Interviewer: We begin with a nanobody and its target, nucleotide reductase subunit C, or possibly one domain of it.

Target: MNYEQLEEFLKKTYEEYDCVEVEKDDPVVLVEEGDWINEGKYEYQESIFSDKEKTVFCSVVIGRSGSYFTDWEYADPQYYEVVPKEIKKTIYVAKK

Starting nanobody: QVQLQESGGGLVQPGGSLRLSCAASGTRFRLKPLGWYRQAPGKERELVASIESNGKARYAESVEGRFTISRDNVKNTLYLQMNSLKPEDTAMYYCRDQRSKSWGQGTQVTVSS

How does this design sit?

Designer: It has no reliable placement on the target. Every structure and binding outcome here is a prediction, with no measured affinity behind it. Residues are numbered sequentially along each chain, not by an antibody scheme. Each candidate is compared with the parent, the best design up to that point.

Interviewer: What does R28→L/S53→P do, in CDR1 and CDR2?

Designer: Predicted binding is weaker. The mutations remove a positive charge and a hydroxyl, and proline restricts the backbone. Neither version settles into a dependable pose, so contacts cannot explain the difference. The starting design remains the parent.

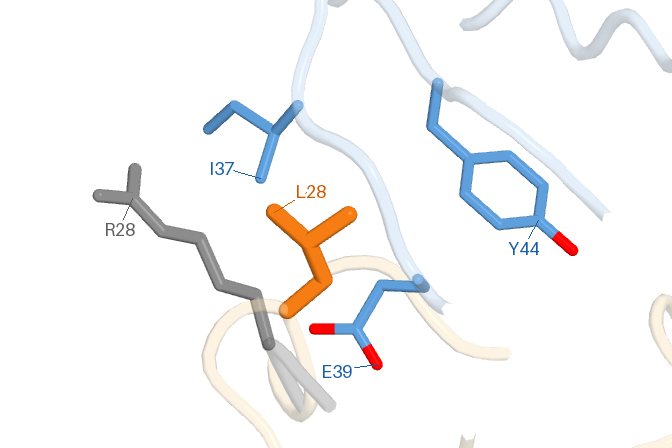
R28→L near target I37, E39 and Y44, with the old binder laid onto the new pose; old side chains are gray, new ones orange and target residues blue. Throughout, dashed lines are the polar contacts of just the one model drawn; only those that persist from model to model count as bonds in the text.

Interviewer: And R28→K/K32→R, both in CDR1?

Designer: Predicted binding is stronger, and a credible pose emerges. The binder's K28 lies against target Y17, E21 and E23, hydrogen-bonding to the E21 backbone and forming a salt bridge with E23. Its R32 hydrogen-bonds to the backbone of target Y17. Net charge is unchanged, so side-chain shape probably matters, though either swap could be responsible. This becomes the parent.

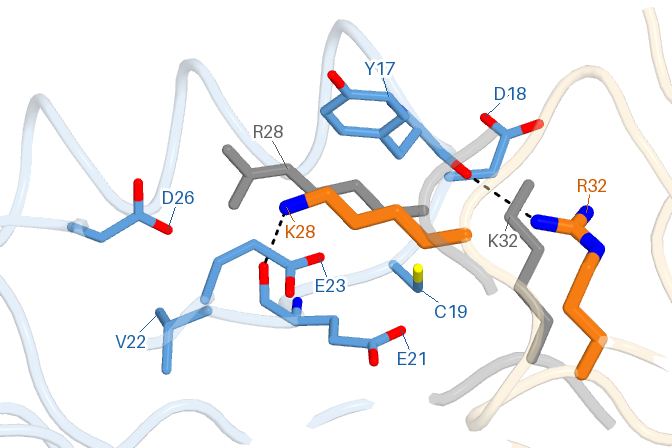
R28→K/K32→R with target Y17, D18, E21 and E23.

Interviewer: How about R96→T/K101→A in CDR3?

Designer: That gives weaker predicted binding, and the pose becomes uncertain. In the parent, both binder residues touch target D71, with R96 salt-bridged to it and K101 to target E73. Short, neutral side chains cannot make those charge pairs, which plausibly explains the decline.

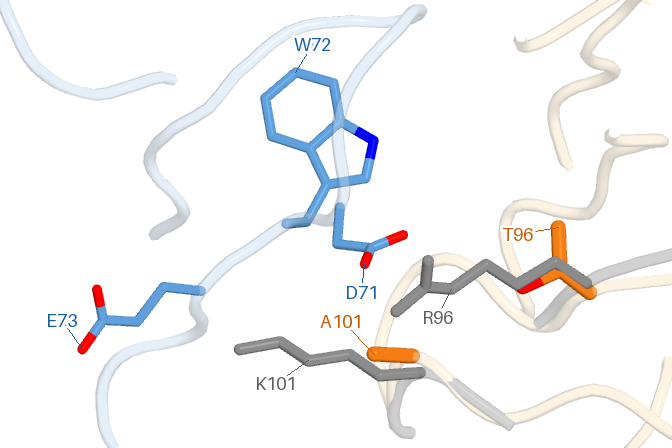
R96→T/K101→A with target D71, W72 and E73.

Interviewer: What about R99→V/K101→N in the same loop?

Designer: Predicted binding is much weaker. The parent's R99 rests against target D18 and Y74 and hydrogen-bonds to Y14 and the D18 backbone. Valine's side chain offers no such bonds, and asparagine lacks K101's charge for target E73. The candidate has no trustworthy pose, so these explanations are inferences from the parent.

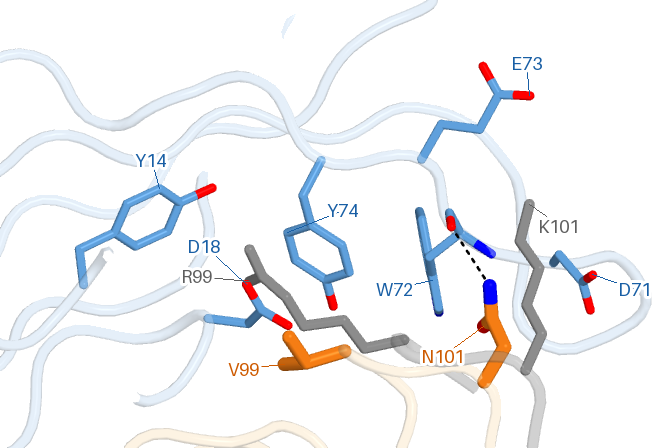
R99→V/K101→N with target Y14, D18, E73 and Y74.

Interviewer: What happens with L31→H/R99→L, in CDR1 and CDR3?

Designer: The placement is lost, and predicted binding is far weaker. The binder's L31 touches target C19 and E21, where histidine would bring a more polar ring. At 99, leucine is bulkier than valine but equally unable to reproduce arginine's hydrogen bonds. Either mutation could contribute.

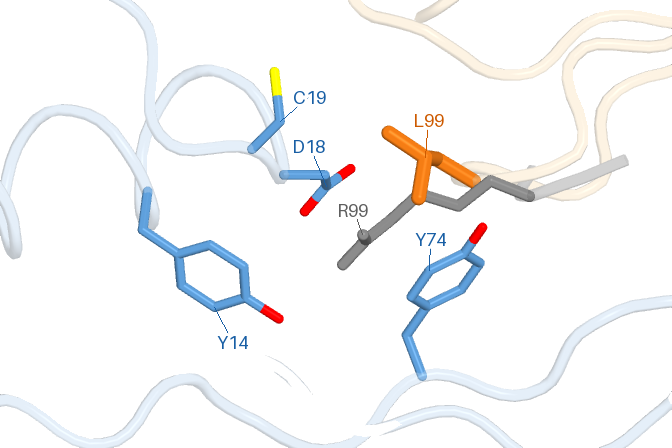
R99→L with target Y14, D18 and Y74.

Interviewer: And P33→I/R58→F, in CDR1 and CDR2?

Designer: This pair makes predicted binding weaker. The parent's P33 sits against target W72, and its R58 against target Y68. Both replacements could in principle suit aromatic neighbors, yet no clear pose survives. Proline may help hold CDR1 in shape, but the contacts don't settle it.

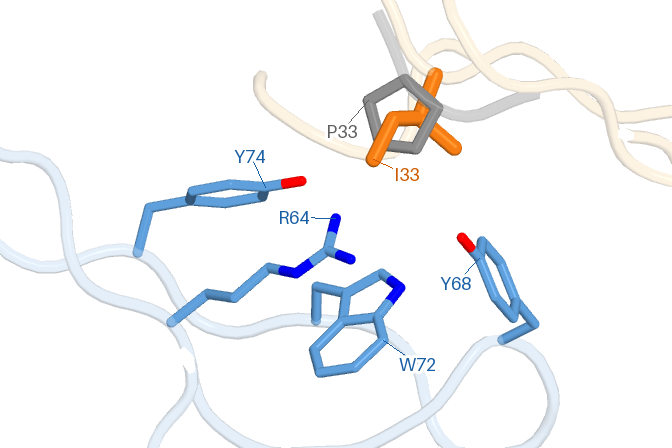
P33→I with target Y68, W72 and Y74.

Interviewer: What comes of R58→W/R99→K, in CDR2 and CDR3?

Designer: Predicted binding is stronger. The binder's W58 keeps arginine's contact with target Y68 and extends to F69, a natural setting for a broad aromatic ring. K99 retains the hydrogen bonds to target Y14 and the D18 backbone, stays against Y74, and adds a salt bridge with D18.

Elsewhere, the binder's R30 meets target E21, its R32 bonds to the D18 backbone, and its P33 touches Y74. The mutations can't be credited separately, and both pass into the new parent.

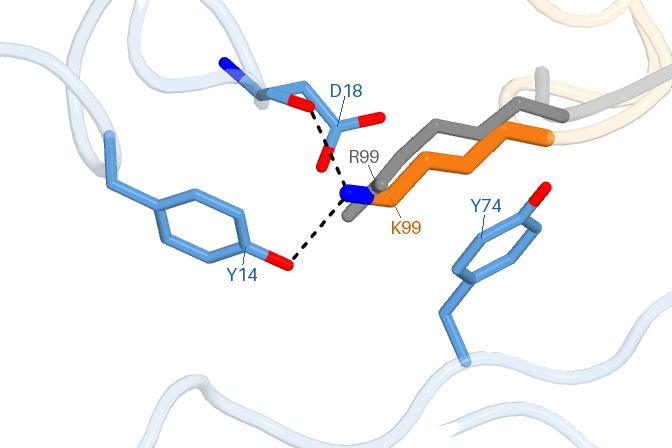
R99→K with target Y14, D18 and Y74.

Interviewer: What about F29→V/L31→W in CDR1?

Designer: Here predicted binding is much stronger. Binder position 29 makes no lasting target contact before or after. At 31, leucine touches target C19 and E21, whereas tryptophan spreads across E21, V22, L30 and F49. Covering that largely hydrophobic patch is the likely benefit, although V29 could help indirectly.

The binder's R32 also gains contact with target C19, and its E52 meets and hydrogen-bonds to W36. Its K28 lets go of target Y17 and E21. Both mutations are carried forward.

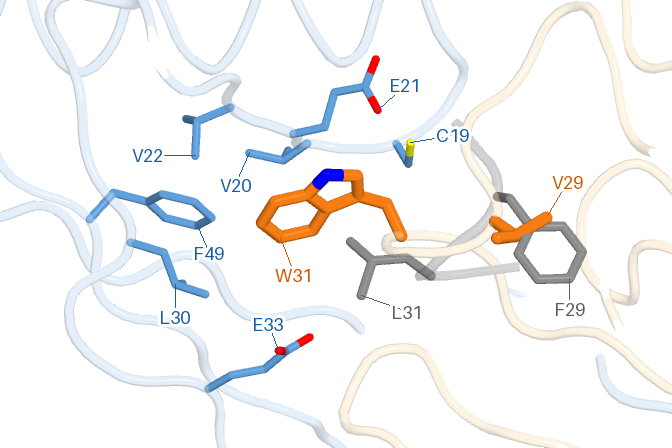
F29→V/L31→W with target E21, V22, L30 and F49.

Interviewer: How does P33→L/S53→K fare?

Designer: Predicted binding is far weaker. Binder position 33 moves from target Y74 to Y68, and position 53 trades a hydrogen bond with target E33 for salt bridges with E21 and E33. But the binder's R30 loses its own bridge to E33, and W31 leaves target V22 and L30 for Y17, C19 and E23. The new charge pairs apparently don't make up for the rearranged CDR1.

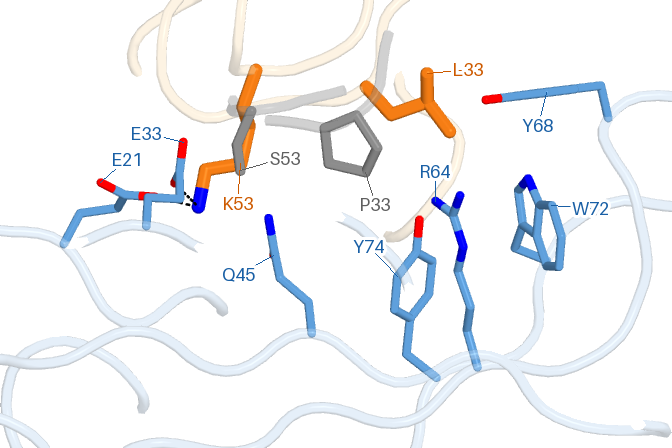
P33→L/S53→K with target E21, E33, Y68 and Y74.

Interviewer: And R32→E/S100→N, in CDR1 and CDR3?

Designer: The result is much weaker predicted binding. The parent's R32 hydrogen-bonds to the backbone of target Y17 and D18 and salt-bridges D18. Glutamate keeps only the contact with target C19 and probably repels D18. The binder's K99 also loses its Y14 hydrogen bond and D18 bridge. Position 100 only grazes target D18 either way, making the charge reversal the likelier cause.

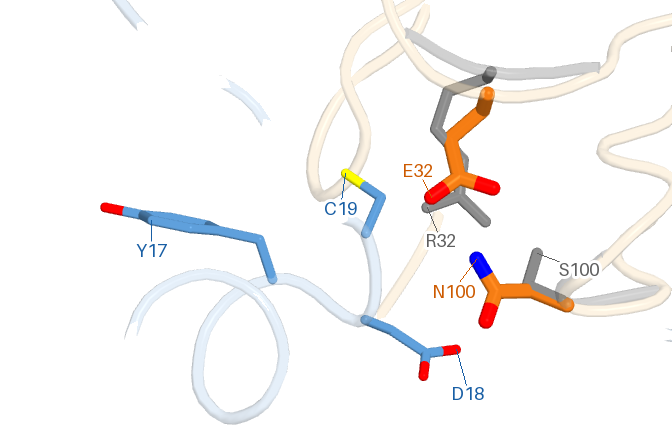
R32→E/S100→N with target Y17, D18 and C19.

Interviewer: What does K28→V/R30→Y do in CDR1?

Designer: It leaves predicted binding far weaker. The binder's V28 touches target E21 and E23 but cannot keep lysine's salt bridge with E23. Y30 replaces arginine's bridge to target E33 with a hydrogen bond. Binder T27 and W31 gain hydrogen bonds to target E21 and the V22 backbone, respectively, but this acidic surface seems to prefer the charges.

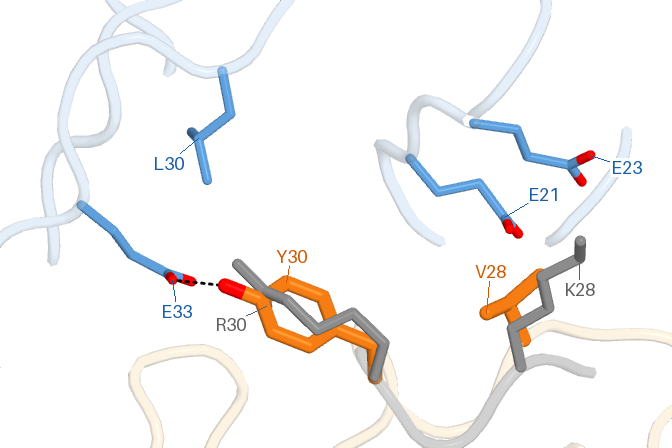
K28→V/R30→Y with target E21, E23 and E33.

Interviewer: How about R32→N/E52→D, in CDR1 and CDR2?

Designer: Predicted binding is much weaker, with no dependable placement. Asparagine lacks the length and charge that R32 brings to target Y17 and D18. The parent's E52 hydrogen-bonds to target W36 and Y68 and salt-bridges R64. Aspartate keeps the charge but is a carbon shorter, so it may fall short of those partners.

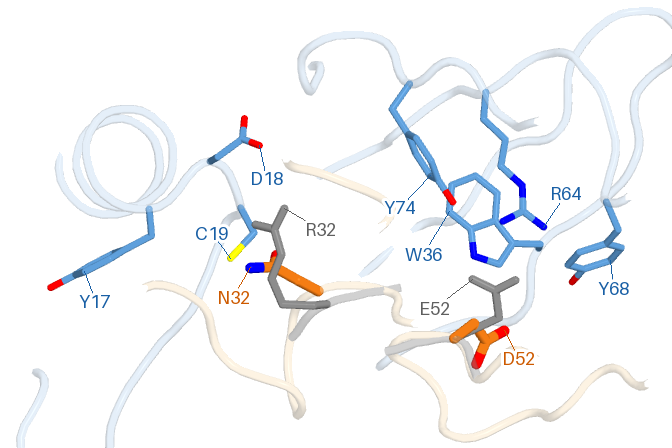
R32→N/E52→D laid onto the parent's pose, with target Y17, D18, W36, R64 and Y68.

Interviewer: And W31→S/W58→E?

Designer: Far weaker binding is predicted. The binder's S31 touches target C19 and hydrogen-bonds to E21, leaving V22, L30 and F49 behind. E58 keeps no consistent contact where tryptophan met target Y68 and F69. Binder T27 and K28 gain contacts around target Y17, but R32 loses its bond there, and N54 withdraws from target E33 and G34. Losing the aromatic packing probably dominates.

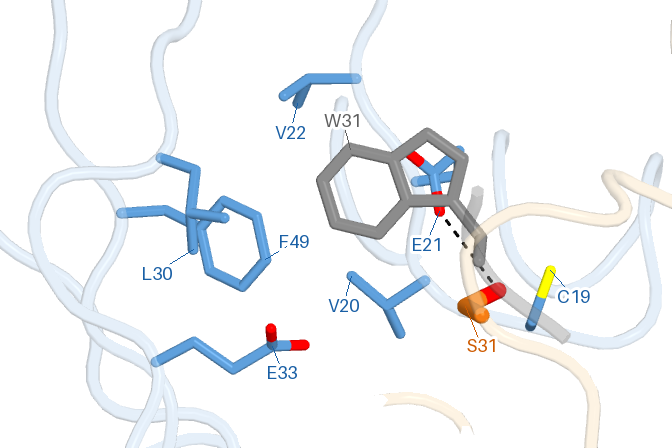
W31→S with target C19, E21, V22, L30 and F49.

Interviewer: What happens with R30→F/S53→T?

Designer: Predicted binding becomes much weaker. The binder's F30 finds no stable partner, so arginine's salt bridge with target E33 is gone, while K28 picks up contact with target E21. T53 preserves serine's hydrogen bond to E33. That points toward position 30, though threonine's extra methyl could carry its own cost.

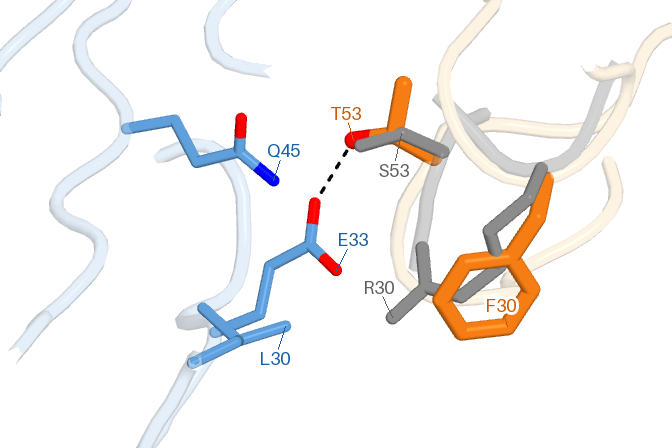
R30→F/S53→T with target L30, E33 and Q45.

Interviewer: What about K28→F/R32→Y?

Designer: Predicted binding is far weaker, and the nanobody's position becomes unclear. Neutral rings replace the binder residues that salt-bridge target E23 and D18. Tyrosine can donate a hydrogen bond, but is unlikely to reproduce arginine's hold on the target backbone at Y17 and D18.

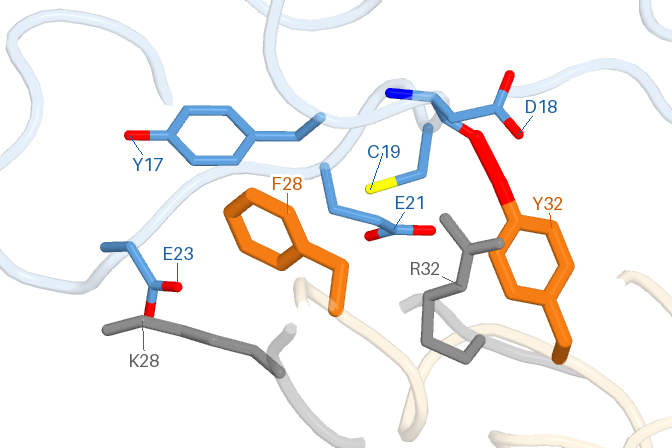
K28→F/R32→Y with target Y17, D18 and E23.

Interviewer: And R96→K/K99→E in CDR3?

Designer: They give much weaker predicted binding and no convincing pose. Lysine at 96 could in principle keep arginine's bridge to target D71. Glutamate at 99, however, replaces a positive hydrogen-bond donor with a negative charge beside target D18. Repulsion is a plausible cause, though the mutations aren't separated.

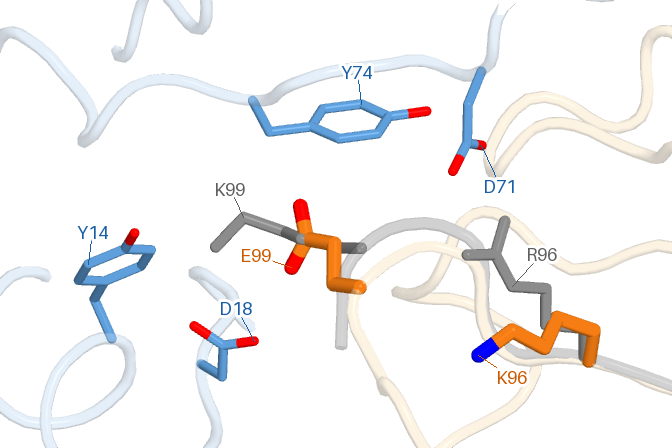
R96→K/K99→E laid onto the parent's pose, with target Y14, D18, D71 and Y74.

Interviewer: Which design comes out best overall?

Designer: The one carrying R28→K/F29→V/L31→W/K32→R/R58→W/R99→K. Its predicted binding is much stronger than the starting design's, and its interface is modelled with confidence.

Final nanobody: QVQLQESGGGLVQPGGSLRLSCAASGTKVRWRPLGWYRQAPGKERELVASIESNGKAWYAESVEGRFTISRDNVKNTLYLQMNSLKPEDTAMYYCRDQKSKSWGQGTQVTVSS

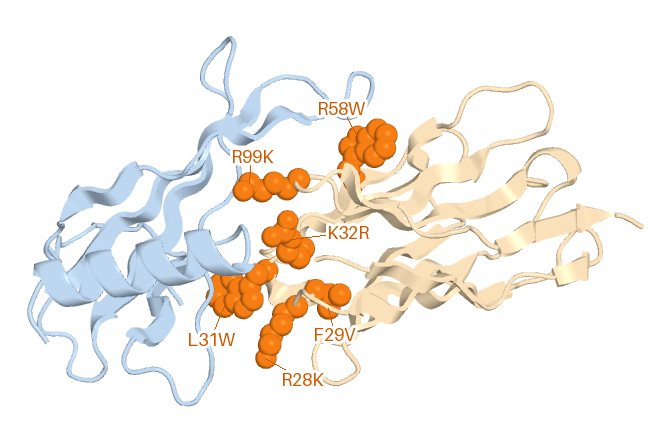
The final complex, with the target pale blue, the binder pale orange and side chains that differ from the start as orange spheres.

Interviewer: So what does this target want from a binder?

Designer: The predictions favor long, positive side chains facing its acidic residues: binder K28 at target E23, R30 at E33, R32 and K99 at D18, R96 at D71, and K101 at D71 and E73. R32 and K99 also hydrogen-bond to the target's backbone.

They favor large aromatics in two places, binder W31 over target V22, L30 and F49, and W58 against target Y68 and F69. Alongside these, the binder's P33 meets target Y74, and its framework L47 meets Y68.

CDR2 supplies polar partners: a glutamate at 52 long enough to reach target W36, R64 and Y68, a small hydroxyl at 53 for target E33, and an asparagine at 54 for target G34 and D35.

Since the mutations come in pairs, individual preferences remain inferences. Still, the predictions argue against neutralizing those positive residues, putting acids near target D18, swapping the tryptophans for small or charged side chains, or replacing the binder's P33. They also give no reason to accept a new salt bridge that comes with W31 displaced from its hydrophobic patch.